The target is Three-finger toxin 3 from Colubroidea.

Target sequence: MKTLLLILGVVAFVYLEPGYTTNCFTCTTWTLSCREFEKCPPDKGTCFKRWNSTGIAIRRRYTRGCAAACPNPVGNEKVFCCVTDNCNK

Starting antibody Fv, numbered sequentially along each chain: VH: QVQLVQSGAEVKKPGSSVKVSCKASGGTFSRYGISWVRQAPGQGLEWMGWILPFNGIINYAQKFQGRVIITADESSNTAYMELNSLKSEDTAVYYCAKDKSGGIYYSNGDIEIVLDIWGQGTMVTVSS VL: DIVLTQTPLSLPVSLGDQASISCRSSQSLLDDFGNNLLHWYLQKPGQSPKLLIYKASNRFSGVPDRFSGSGSGTDFTLKISRVEAEDLGVYFCSQGGLKGLATFGAGTKLELK

In silico complex, binder last:
């Protein structure tokens, strides 16, 4: 059982696109001055920025991070997605 | 600086298909949206569709839905547009063009399509 | 589909004239950020189109400051303060991309009188 899981894990790893990582900002801030970022896992190469659309733009609190696909909004939320390094500032 | 180089001119019979290639050089295109736009002789521009190679999202103009297939091969840095069931009205120059900004899209389906780099165009002539 | 109506379809000018081209959209082009997703391209004879203005009013890199874009929502204008010979050609407005789609106006030919 464990040997088969290792073999399947190796096969799956061989079929994945190697080496693609995206740097995404990870700050939760009310301003545009975000400096915190991470190298996303290879399977989470989409950057996102999400916020509640009912707020005033200058006072918006943006939640940022890495995702496998563009997150679905919840309630009155908006989600911006992008796929280049540091694109979600 | 990225350049887009397209495959050469083609002459096709009605009812056949054509596949035009668009190769990026001087950089990678996989994280940028690629549009296909055509222009019949003496006519305006007509957007056909868009692909984001990084995640495989594809959008087609309604007019071409079911006849056009847009694909990309990240390993060769090349996008393709295939148009099936050709008619004389499909005689046009076919352009590929790259988005200015890396693939930007929203959860509501909106996408930024701002085409800053264009290929040289591929003339496709459909005649009996 | 979003329809873009350009006026005029032909604009004869003398060199040094001011030129003004209108683009009207069948629906608002504002996105959720307040950006107008309306763009302007120039196609010179025998060439591929080139980006001039994006998001209504932003000049693309290398575009001379005699080009300016304005407007919001449904009504947009491209102005050339002093037409030069290199400015002749066909101007297209484009929306790109509400609902993940793009469209072009029919074009305006800027030509010598």
């Amino acid at each position: 059982m464990k040997t088969l899981l290792l073999i399947l894990g190796v096969v799956a790893f061989v079929y994945l696109e190697p080496g693609y990582t995206t740097n995404c900002f990870t700050c939760t801030t009310w301003t545009l001055s975000c400096r915190e970022f991470e190298k996303c896992p290879p399977d989470k190469g989409t950057c996102f920025k999400r916020w509640n659309s009912t707020g005033i733009a200058i006072r918006r609190r943006y939640t940022r991070g890495c995702a496998a696909a563009c997150p679905n909004p919840v309630g009155n939320e908006k989600v911006f997605c992008c796929v280049t390094d540091n694109c979600n500032k | 600086q990225v350049q887009l180089v397209q495959s050469g001119a083609e002459v096709k019979k009605p009812g056949s298909s054509v596949k035009v290639s668009c190769k990026a050089s001087g950089g990678t295109f996989s994280r940028y949206g690629i549009s296909w736009v055509r222009q019949a002789p003496g006519q305006g521009l007509e957007w056909m569709g868009w692909i984001l190679p990084f995640n495989g999202i594809i959008n087609y103009a309604q007019k071409f839905q079911g006849r056009v297939i847009i694909t990309a091969d990240e390993s060769s840095n090349t996008a393709y547009m295939e148009l099936n069931s050709l008619k004389s009205e499909d005689t046009a120059v076919y352009y590929c063009a790259k988005d200015k900004s890396g693939g930007i899209y929203y959860s509501n389906g909106d996408i930024e399509i701002v085409l800053d780099i264009w290929g040289q165009g591929t003339m496709v002539t459909v005649s009996s | 589909d979003i329809v873009l109506t350009q006026t005029p379809l032909s604009l004869p000018v003398s060199l040094g004239d001011q030129a003004s081209i209108s683009c009207r959209s069948s629906q608002s082009l504002l996105d959720d950020f307040g950006n107008n997703l309306l763009h302007w391209y120039l196609q010179k004879p025998g060439q591929s189109p080139k980006l001039l203005i994006y998001k209504a009013s932003n000049r693309f890199s290398g575009v001379p400051d005699r080009f300016s874009g304005s407007g919001s929502g449904t009504d947009f204008t491209l102005k050339i303060s002093r037409v030069e010979a290199e400015d002749l050609g066909v101007y297209f407005c484009s929306q790109g991309g509400l609902k993940g789609l793009a469209t072009f106006g029919a074009g305006t030919k800027l030509e010598l009188k």

Every structure here is a computed model, and every binding outcome is a prediction from it, not a measurement.

## Design 1

Heavy-chain Phe54, in CDR-H2, packs against target Gly45 and Val83. What does Phe54→Tyr do?

Result: It ties with the starting design in silico, and the start remains the incumbent. Tyrosine touches the same residues, so its added hydroxyl appears to be tolerated without contributing.

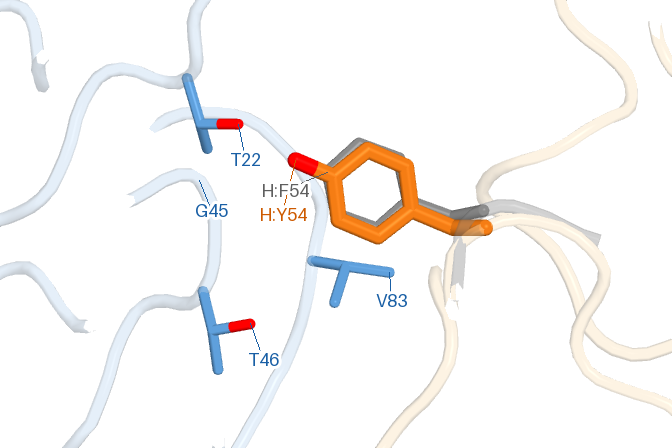
Heavy-chain Phe54→Tyr near target Gly45 and Val83, with the old side chain gray, the new one orange and target residues blue. Only one of the repeated predictions is pictured each time, with dashes for its possible hydrogen bonds; the text follows the consensus of the predictions, so the two can differ.

## Design 2

Heavy-chain Tyr106, in CDR-H3, rests on target Phe80, while light-chain Gly34, in CDR-L1, has no stable contact. How does Tyr106→Lys + Gly34→Glu fare?

Result: The pair outperforms the incumbent in silico and replaces it. Lys106 still meets Phe80, and Glu34 forms a salt bridge with target Arg60. Light-chain Asp32 gains backbone hydrogen bonds to target Trp51 and Arg60. Better anchoring of CDR-L1 is a plausible cause, though neither mutation is tested alone.

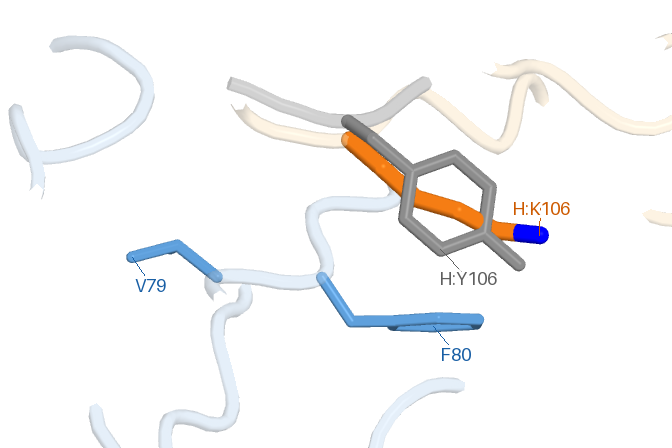
Heavy-chain Tyr106→Lys beside target Val79 and Phe80.

## Design 3

Heavy-chain Lys106 lies against target Phe80, and light-chain Glu34 pairs with target Arg60. What follows from Lys106→Arg + Glu34→Asp, which preserves both charges?

Result: It underperforms by a wide margin in silico. Arg106 only grazes target Cys70 and Val79, Asp34 loses Arg60, and heavy-chain Ser107 loses its backbone bond to Val79. Aspartate may be too short and arginine's tip too broad, since equal charge does not mean equal fit.

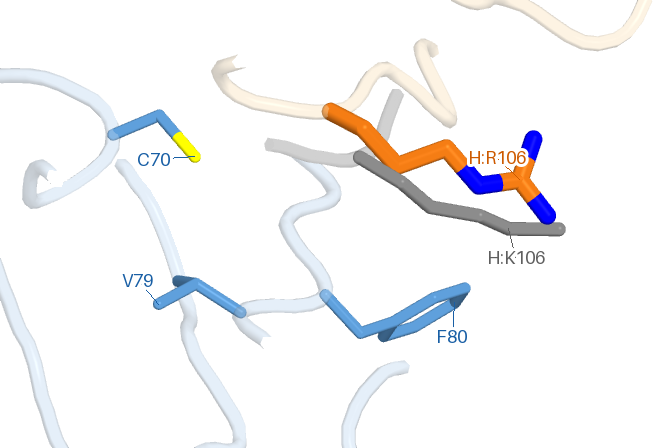
Heavy-chain Lys106→Arg with target Cys70, Val79 and Phe80.

## Design 4

Heavy-chain Tyr105 packs on target Cys70 and Cys81, and light-chain Phe33 nestles among target residues including Trp51, Tyr62 and Phe80. What about Tyr105→Thr + Phe33→Pro?

Result: In silico, this design falls far below the incumbent. Thr105 keeps a backbone bond to Cys81 but loses the packing, and Pro33 makes no lasting contact. Light-chain Asp32 and Glu34 lose contacts too. The smaller side chains probably cannot cover the surfaces that the aromatic rings did.

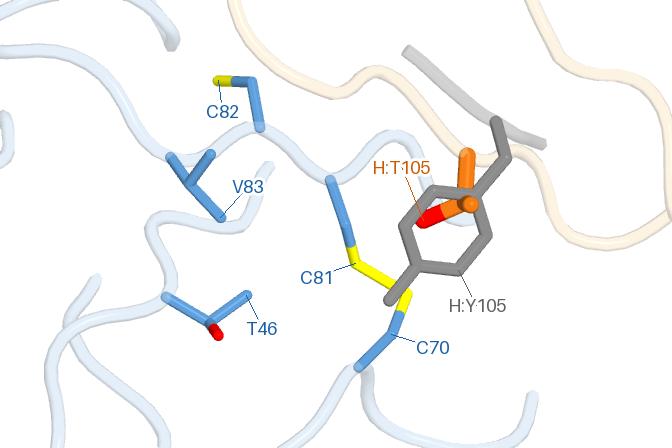
Heavy-chain Tyr105→Thr near target Cys70, Cys81 and Val83.

## Design 5

Heavy-chain Gly102, in CDR-H3, just brushes target Cys82, Val83 and Thr84. What is the effect of Gly102→Gln?

Result: It underperforms severely in silico, and no reliable binding pose emerges. There are no new contacts to interpret, but the loop may need glycine's small size or backbone freedom here.

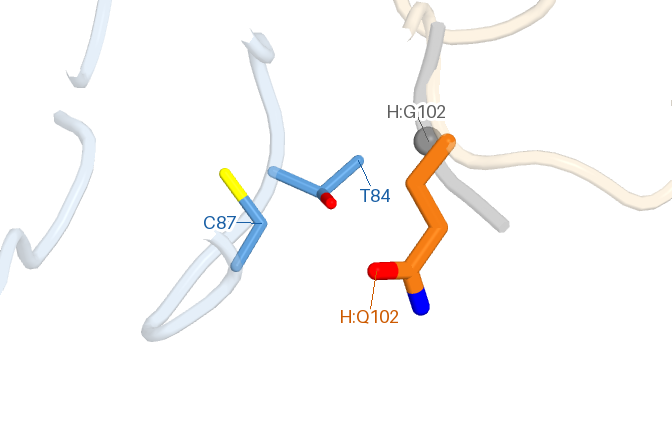
Heavy-chain Gly102→Gln with target Thr84 and Cys87.

## Design 6

Heavy-chain Ile58, in CDR-H2, has no regular target partner. Light-chain Asp32 forms a salt bridge with target Lys78 and bonds through its backbone to target Trp51 and Arg60. How does Ile58→Pro + Asp32→Ser compare?

Result: The variant greatly underperforms in silico, with no dependable pose. Serine removes the charge facing Lys78, and proline could distort the heavy chain. Either might be responsible.

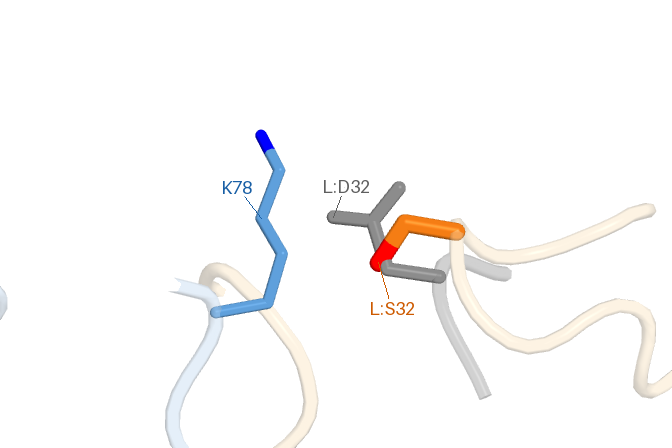
Light-chain Asp32→Ser near target Lys78, with the variant laid onto the earlier design's pose.

## Design 7

Heavy-chain Arg31, in CDR-H1, packs on target Tyr20 and Val83 and hydrogen-bonds to target Thr22 and the Val83 backbone. Heavy-chain Ser107 contacts target Pro73 and Val79. What comes of Arg31→Asp + Ser107→Ala?

Result: The design underperforms in silico and docks differently. Asp31 now forms a salt bridge with target Arg60 and a hydrogen bond with target Tyr62, while Ala107 lies against target Phe80 and Cys82. These contacts apparently do not make up for the original arrangement.

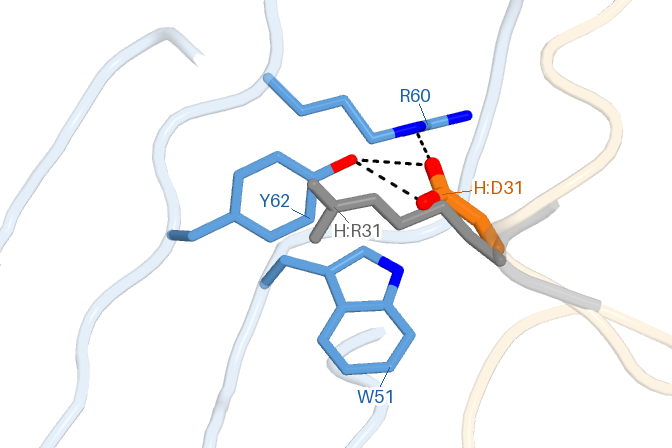
Heavy-chain Arg31→Asp with target Trp51, Arg60 and Tyr62, the old binder laid onto the new pose.

## Design 8

Heavy-chain Ile104, in CDR-H3, packs against target Phe80. What happens with Ile104→Trp?

Result: Tryptophan outperforms isoleucine in silico, and this design becomes the incumbent. Trp104 spreads over target Cys70, Cys81, Cys82 and Val83, taking over the backbone bond to Cys81 from heavy-chain Tyr105. The backbone of heavy-chain Ser101 also gains a bond to target Thr84. The broad indole ring likely suits this nonpolar, cysteine-rich patch.

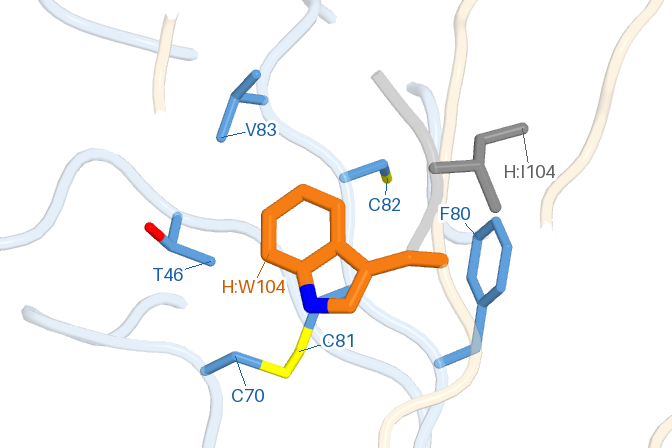
Heavy-chain Ile104→Trp among target Cys70, Phe80, Cys81, Cys82 and Val83.

## Design 9

Light-chain Asp32 sits against target Lys78, its backbone bonded to target Trp51 and Arg60. How does Asp32→Val perform?

Result: It underperforms the incumbent in silico. Val32 retains Lys78 and Trp51, but the bond to Arg60 disappears, as does light-chain Glu34's packing there. A branched, nonpolar residue may position the loop less well on this basic surface.

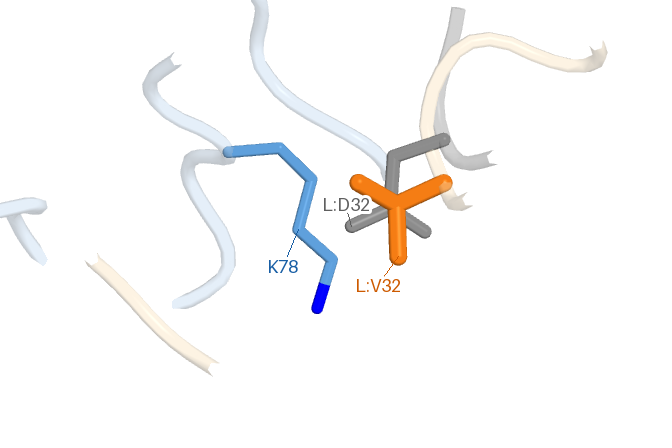
Light-chain Asp32→Val beside target Lys78.

## Design 10

Heavy-chain Gly102 skims target Cys82, and light-chain Asp32 contacts target Trp51, Arg60 and Lys78. Where does Gly102→His + Asp32→Glu land?

Result: It lands far behind the incumbent in silico. His102 reaches target Thr84, but heavy-chain Ser101 loses its bond to that residue. Glu32 keeps only Lys78, and light-chain Phe33 loses some packing. Crowding at 102 would agree with design 5, although the longer acid may also unsettle CDR-L1.

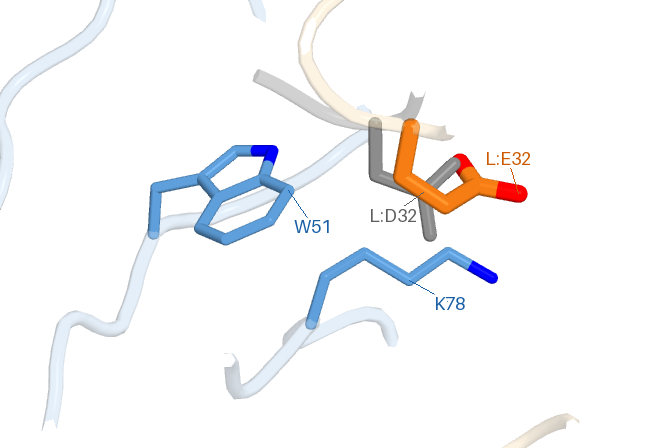
Light-chain Asp32→Glu with target Trp51 and Lys78.

## Design 11

Heavy-chain Arg31 lies against target Tyr20 and Val83 and now hydrogen-bonds to the backbone of target Gly45. What does Arg31→Leu bring?

Result: Leucine underperforms heavily in silico, and the complex has no trustworthy pose. Its side chain can pack but cannot donate hydrogen bonds, suggesting that arginine's reach and polar tip help locate the binder.

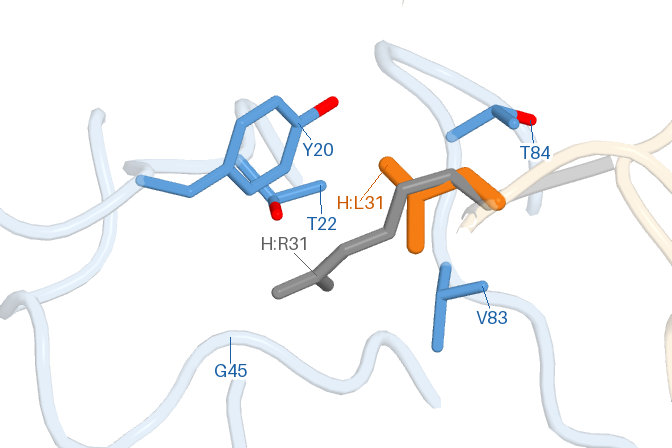
Heavy-chain Arg31→Leu near target Tyr20, Thr22, Gly45 and Val83, with the variant laid onto the earlier design's pose.

## Design 12

Heavy-chain Gly103, in CDR-H3, lightly touches target Phe80, Cys81 and Cys82. How does the complex respond to Gly103→Asp?

Result: The mutation underperforms by a large margin in silico. Asp103 packs on Phe80 and Cys82, while heavy-chain Arg31 and Ser101 lose their bonds to target Gly45 and Thr84, respectively. Pressing a charged side chain against a nonpolar surface is probably costly and may displace the loop.

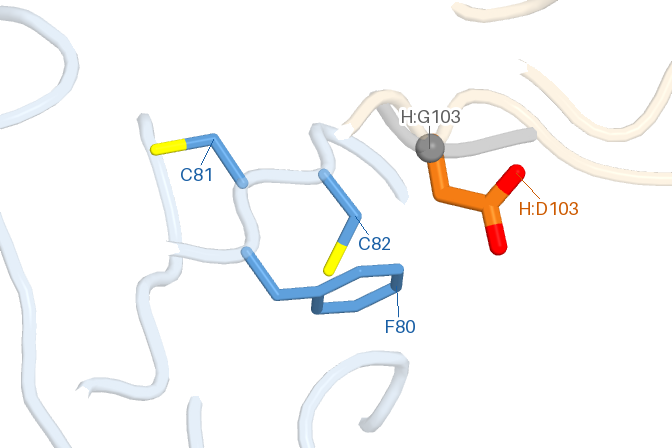
Heavy-chain Gly103→Asp with target Phe80, Cys81 and Cys82.

## Design 13

Heavy-chain Tyr32, in CDR-H1, has no persistent contact, and heavy-chain Phe54 rests on target Val83. What is the outcome of Tyr32→Arg + Phe54→Tyr?

Result: This combination outperforms the incumbent in silico and is carried forward. Arg32 reaches target Thr84, and Tyr54 stays on Val83. Heavy-chain Ser107 gains a bond to the target Val79 backbone, while heavy-chain Arg31 loses its bond to target Gly45. Tyr54 was neutral in design 1, so the long, flexible arginine is the likelier contributor, though it is not tested alone.

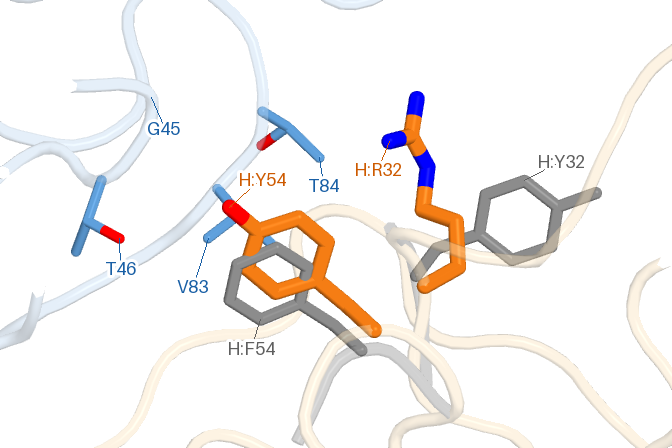
Heavy-chain Tyr32→Arg + Phe54→Tyr near target Gly45, Val83 and Thr84.

## Design 14

Heavy-chain Gly103 grazes target Phe80 through Cys82, and heavy-chain Tyr105 now packs on Phe80. How does Gly103→Arg + Tyr105→Phe do?

Result: In silico, it underperforms the incumbent. Phe105 keeps Phe80, and Arg103 settles against Phe80 and Cys82. As in design 12, heavy-chain Ser101 loses its bond to target Thr84. This hints that a side chain of either charge at 103 disturbs the loop, although the missing hydroxyl at 105 could also matter.

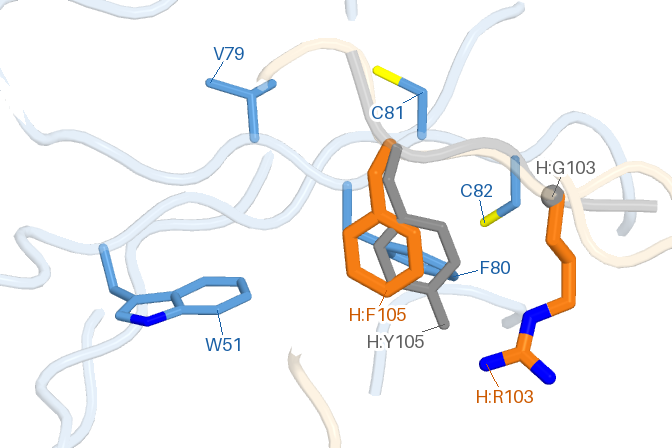
Heavy-chain Gly103→Arg + Tyr105→Phe with target Trp51, Phe80 and Cys82.

## Design 15

Heavy-chain Thr28, in CDR-H1, has no consistent contact. Heavy-chain Lys106 now runs along target Cys70, Asn72, Pro73 and Val79, hydrogen-bonding to Asn72 and the Val79 backbone. What does Thr28→Phe + Lys106→Thr yield?

Result: The pair underperforms in silico. Phe28 picks up target Tyr20, but Thr106 loses Asn72, and heavy-chain Ser107 loses Pro73 and its bond to Val79. Lysine's reach may be worth more than the added aromatic contact.

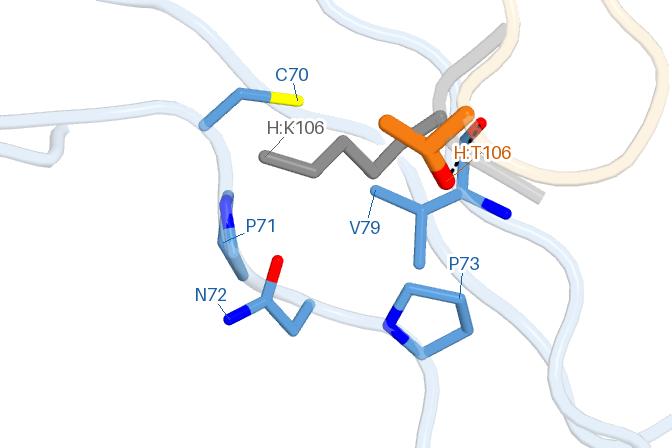
Heavy-chain Lys106→Thr with target Cys70, Asn72, Pro73 and Val79.

## Design 16

Heavy-chain Glu112, in CDR-H3, leans on target Phe80. What is the consequence of Glu112→Asn?

Result: Asparagine sharply underperforms glutamate in silico. It makes no sustained contact, and heavy-chain Ser107 again loses its packing on target Pro73 and its bond to target Val79. These losses hardly explain so large a drop, and Glu112 may also support the loop's shape.

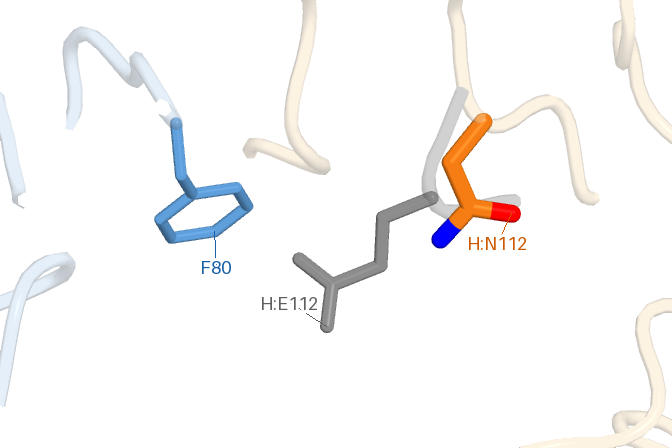
Heavy-chain Glu112→Asn beside target Phe80.

## Design 17

Light-chain Asp32 still touches target Lys78 and makes backbone bonds to target Trp51 and Arg60. How does Asp32→His measure up?

Result: It underperforms in silico. Like valine, histidine keeps Trp51 and Lys78 but gives up Arg60, and light-chain Glu34 loses its packing there. Heavy-chain Lys106 also stops packing on target Asn72. Taken together, the variants at this position suggest that a short acidic side chain seats CDR-L1 best.

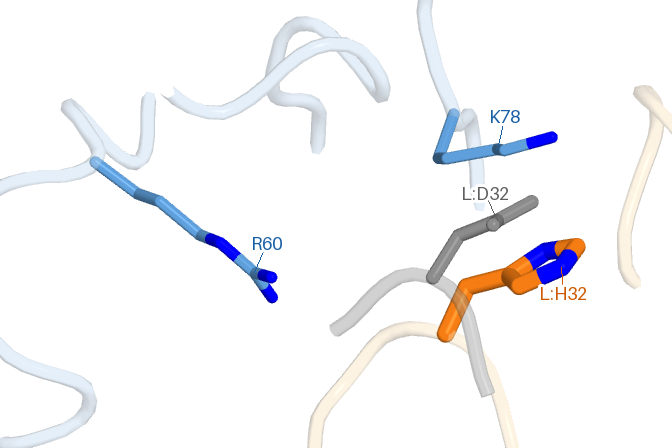
Light-chain Asp32→His with target Arg60 and Lys78.

## Design 18

Heavy-chain Arg31 packs on target Tyr20 and Val83, bonding to target Thr22 and the Val83 backbone. Heavy-chain Gly102 brushes target Cys81 through Val83. What results from Arg31→Phe + Gly102→Phe?

Result: The design underperforms badly in silico, and its pose shifts. Both rings make only glancing contact, and heavy-chain Tyr54, Ser101 and Ser107 lose interactions. Lost hydrogen bonding at 31 and added bulk at 102 could each contribute, in line with designs 11 and 5.

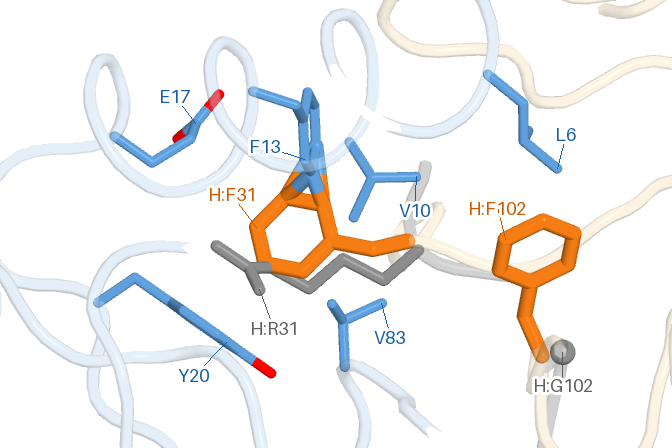
Heavy-chain Arg31→Phe + Gly102→Phe near target Glu17, Tyr20 and Val83, the old binder laid onto the new pose.

## What the predictions favor

Design 13 is the best overall, far outperforming the start in silico with a confidently modeled interface. It carries heavy-chain Tyr32→Arg + Phe54→Tyr + Ile104→Trp + Tyr106→Lys and light-chain Gly34→Glu.

Final sequence: VH: QVQLVQSGAEVKKPGSSVKVSCKASGGTFSRRGISWVRQAPGQGLEWMGWILPYNGIINYAQKFQGRVIITADESSNTAYMELNSLKSEDTAVYYCAKDKSGGWYKSNGDIEIVLDIWGQGTMVTVSS VL: DIVLTQTPLSLPVSLGDQASISCRSSQSLLDDFENNLLHWYLQKPGQSPKLLIYKASNRFSGVPDRFSGSGSGTDFTLKISRVEAEDLGVYFCSQGGLKGLATFGAGTKLELK

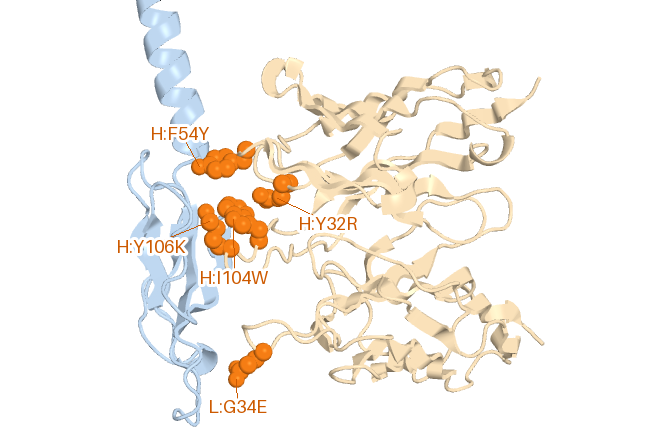
The final complex, with the target pale blue, the binder pale orange and side chains that differ from the start as orange spheres.

The predictions favor a CDR-H3 that lies along target Val79 to Thr84, secured by backbone hydrogen bonds. In the heavy chain, that means a broad aromatic at 104 over the target's cysteines, Tyr105 and Glu112 against target Phe80, and Lys106 reaching target Asn72, with Ser107 beside it. Heavy-chain Arg31 supplies packing and hydrogen bonds around target Tyr20, Thr22 and Val83. Arginine appears to suit heavy-chain 32, and either phenylalanine or tyrosine serves at 54.

In the light chain, the models favor aromatic Phe33 against target Trp51, Tyr62 and Phe80, flanked by a short acid at 32 near target Lys78 and a longer one at 34 near target Arg60.

They disfavor replacing heavy-chain Gly102 or Gly103 with bulkier residues, putting a nonpolar residue at heavy-chain 31, and shortening side chains that reach the target. Neither a preserved charge nor an added contact ensures better predicted binding, especially when neighboring residues lose their hold.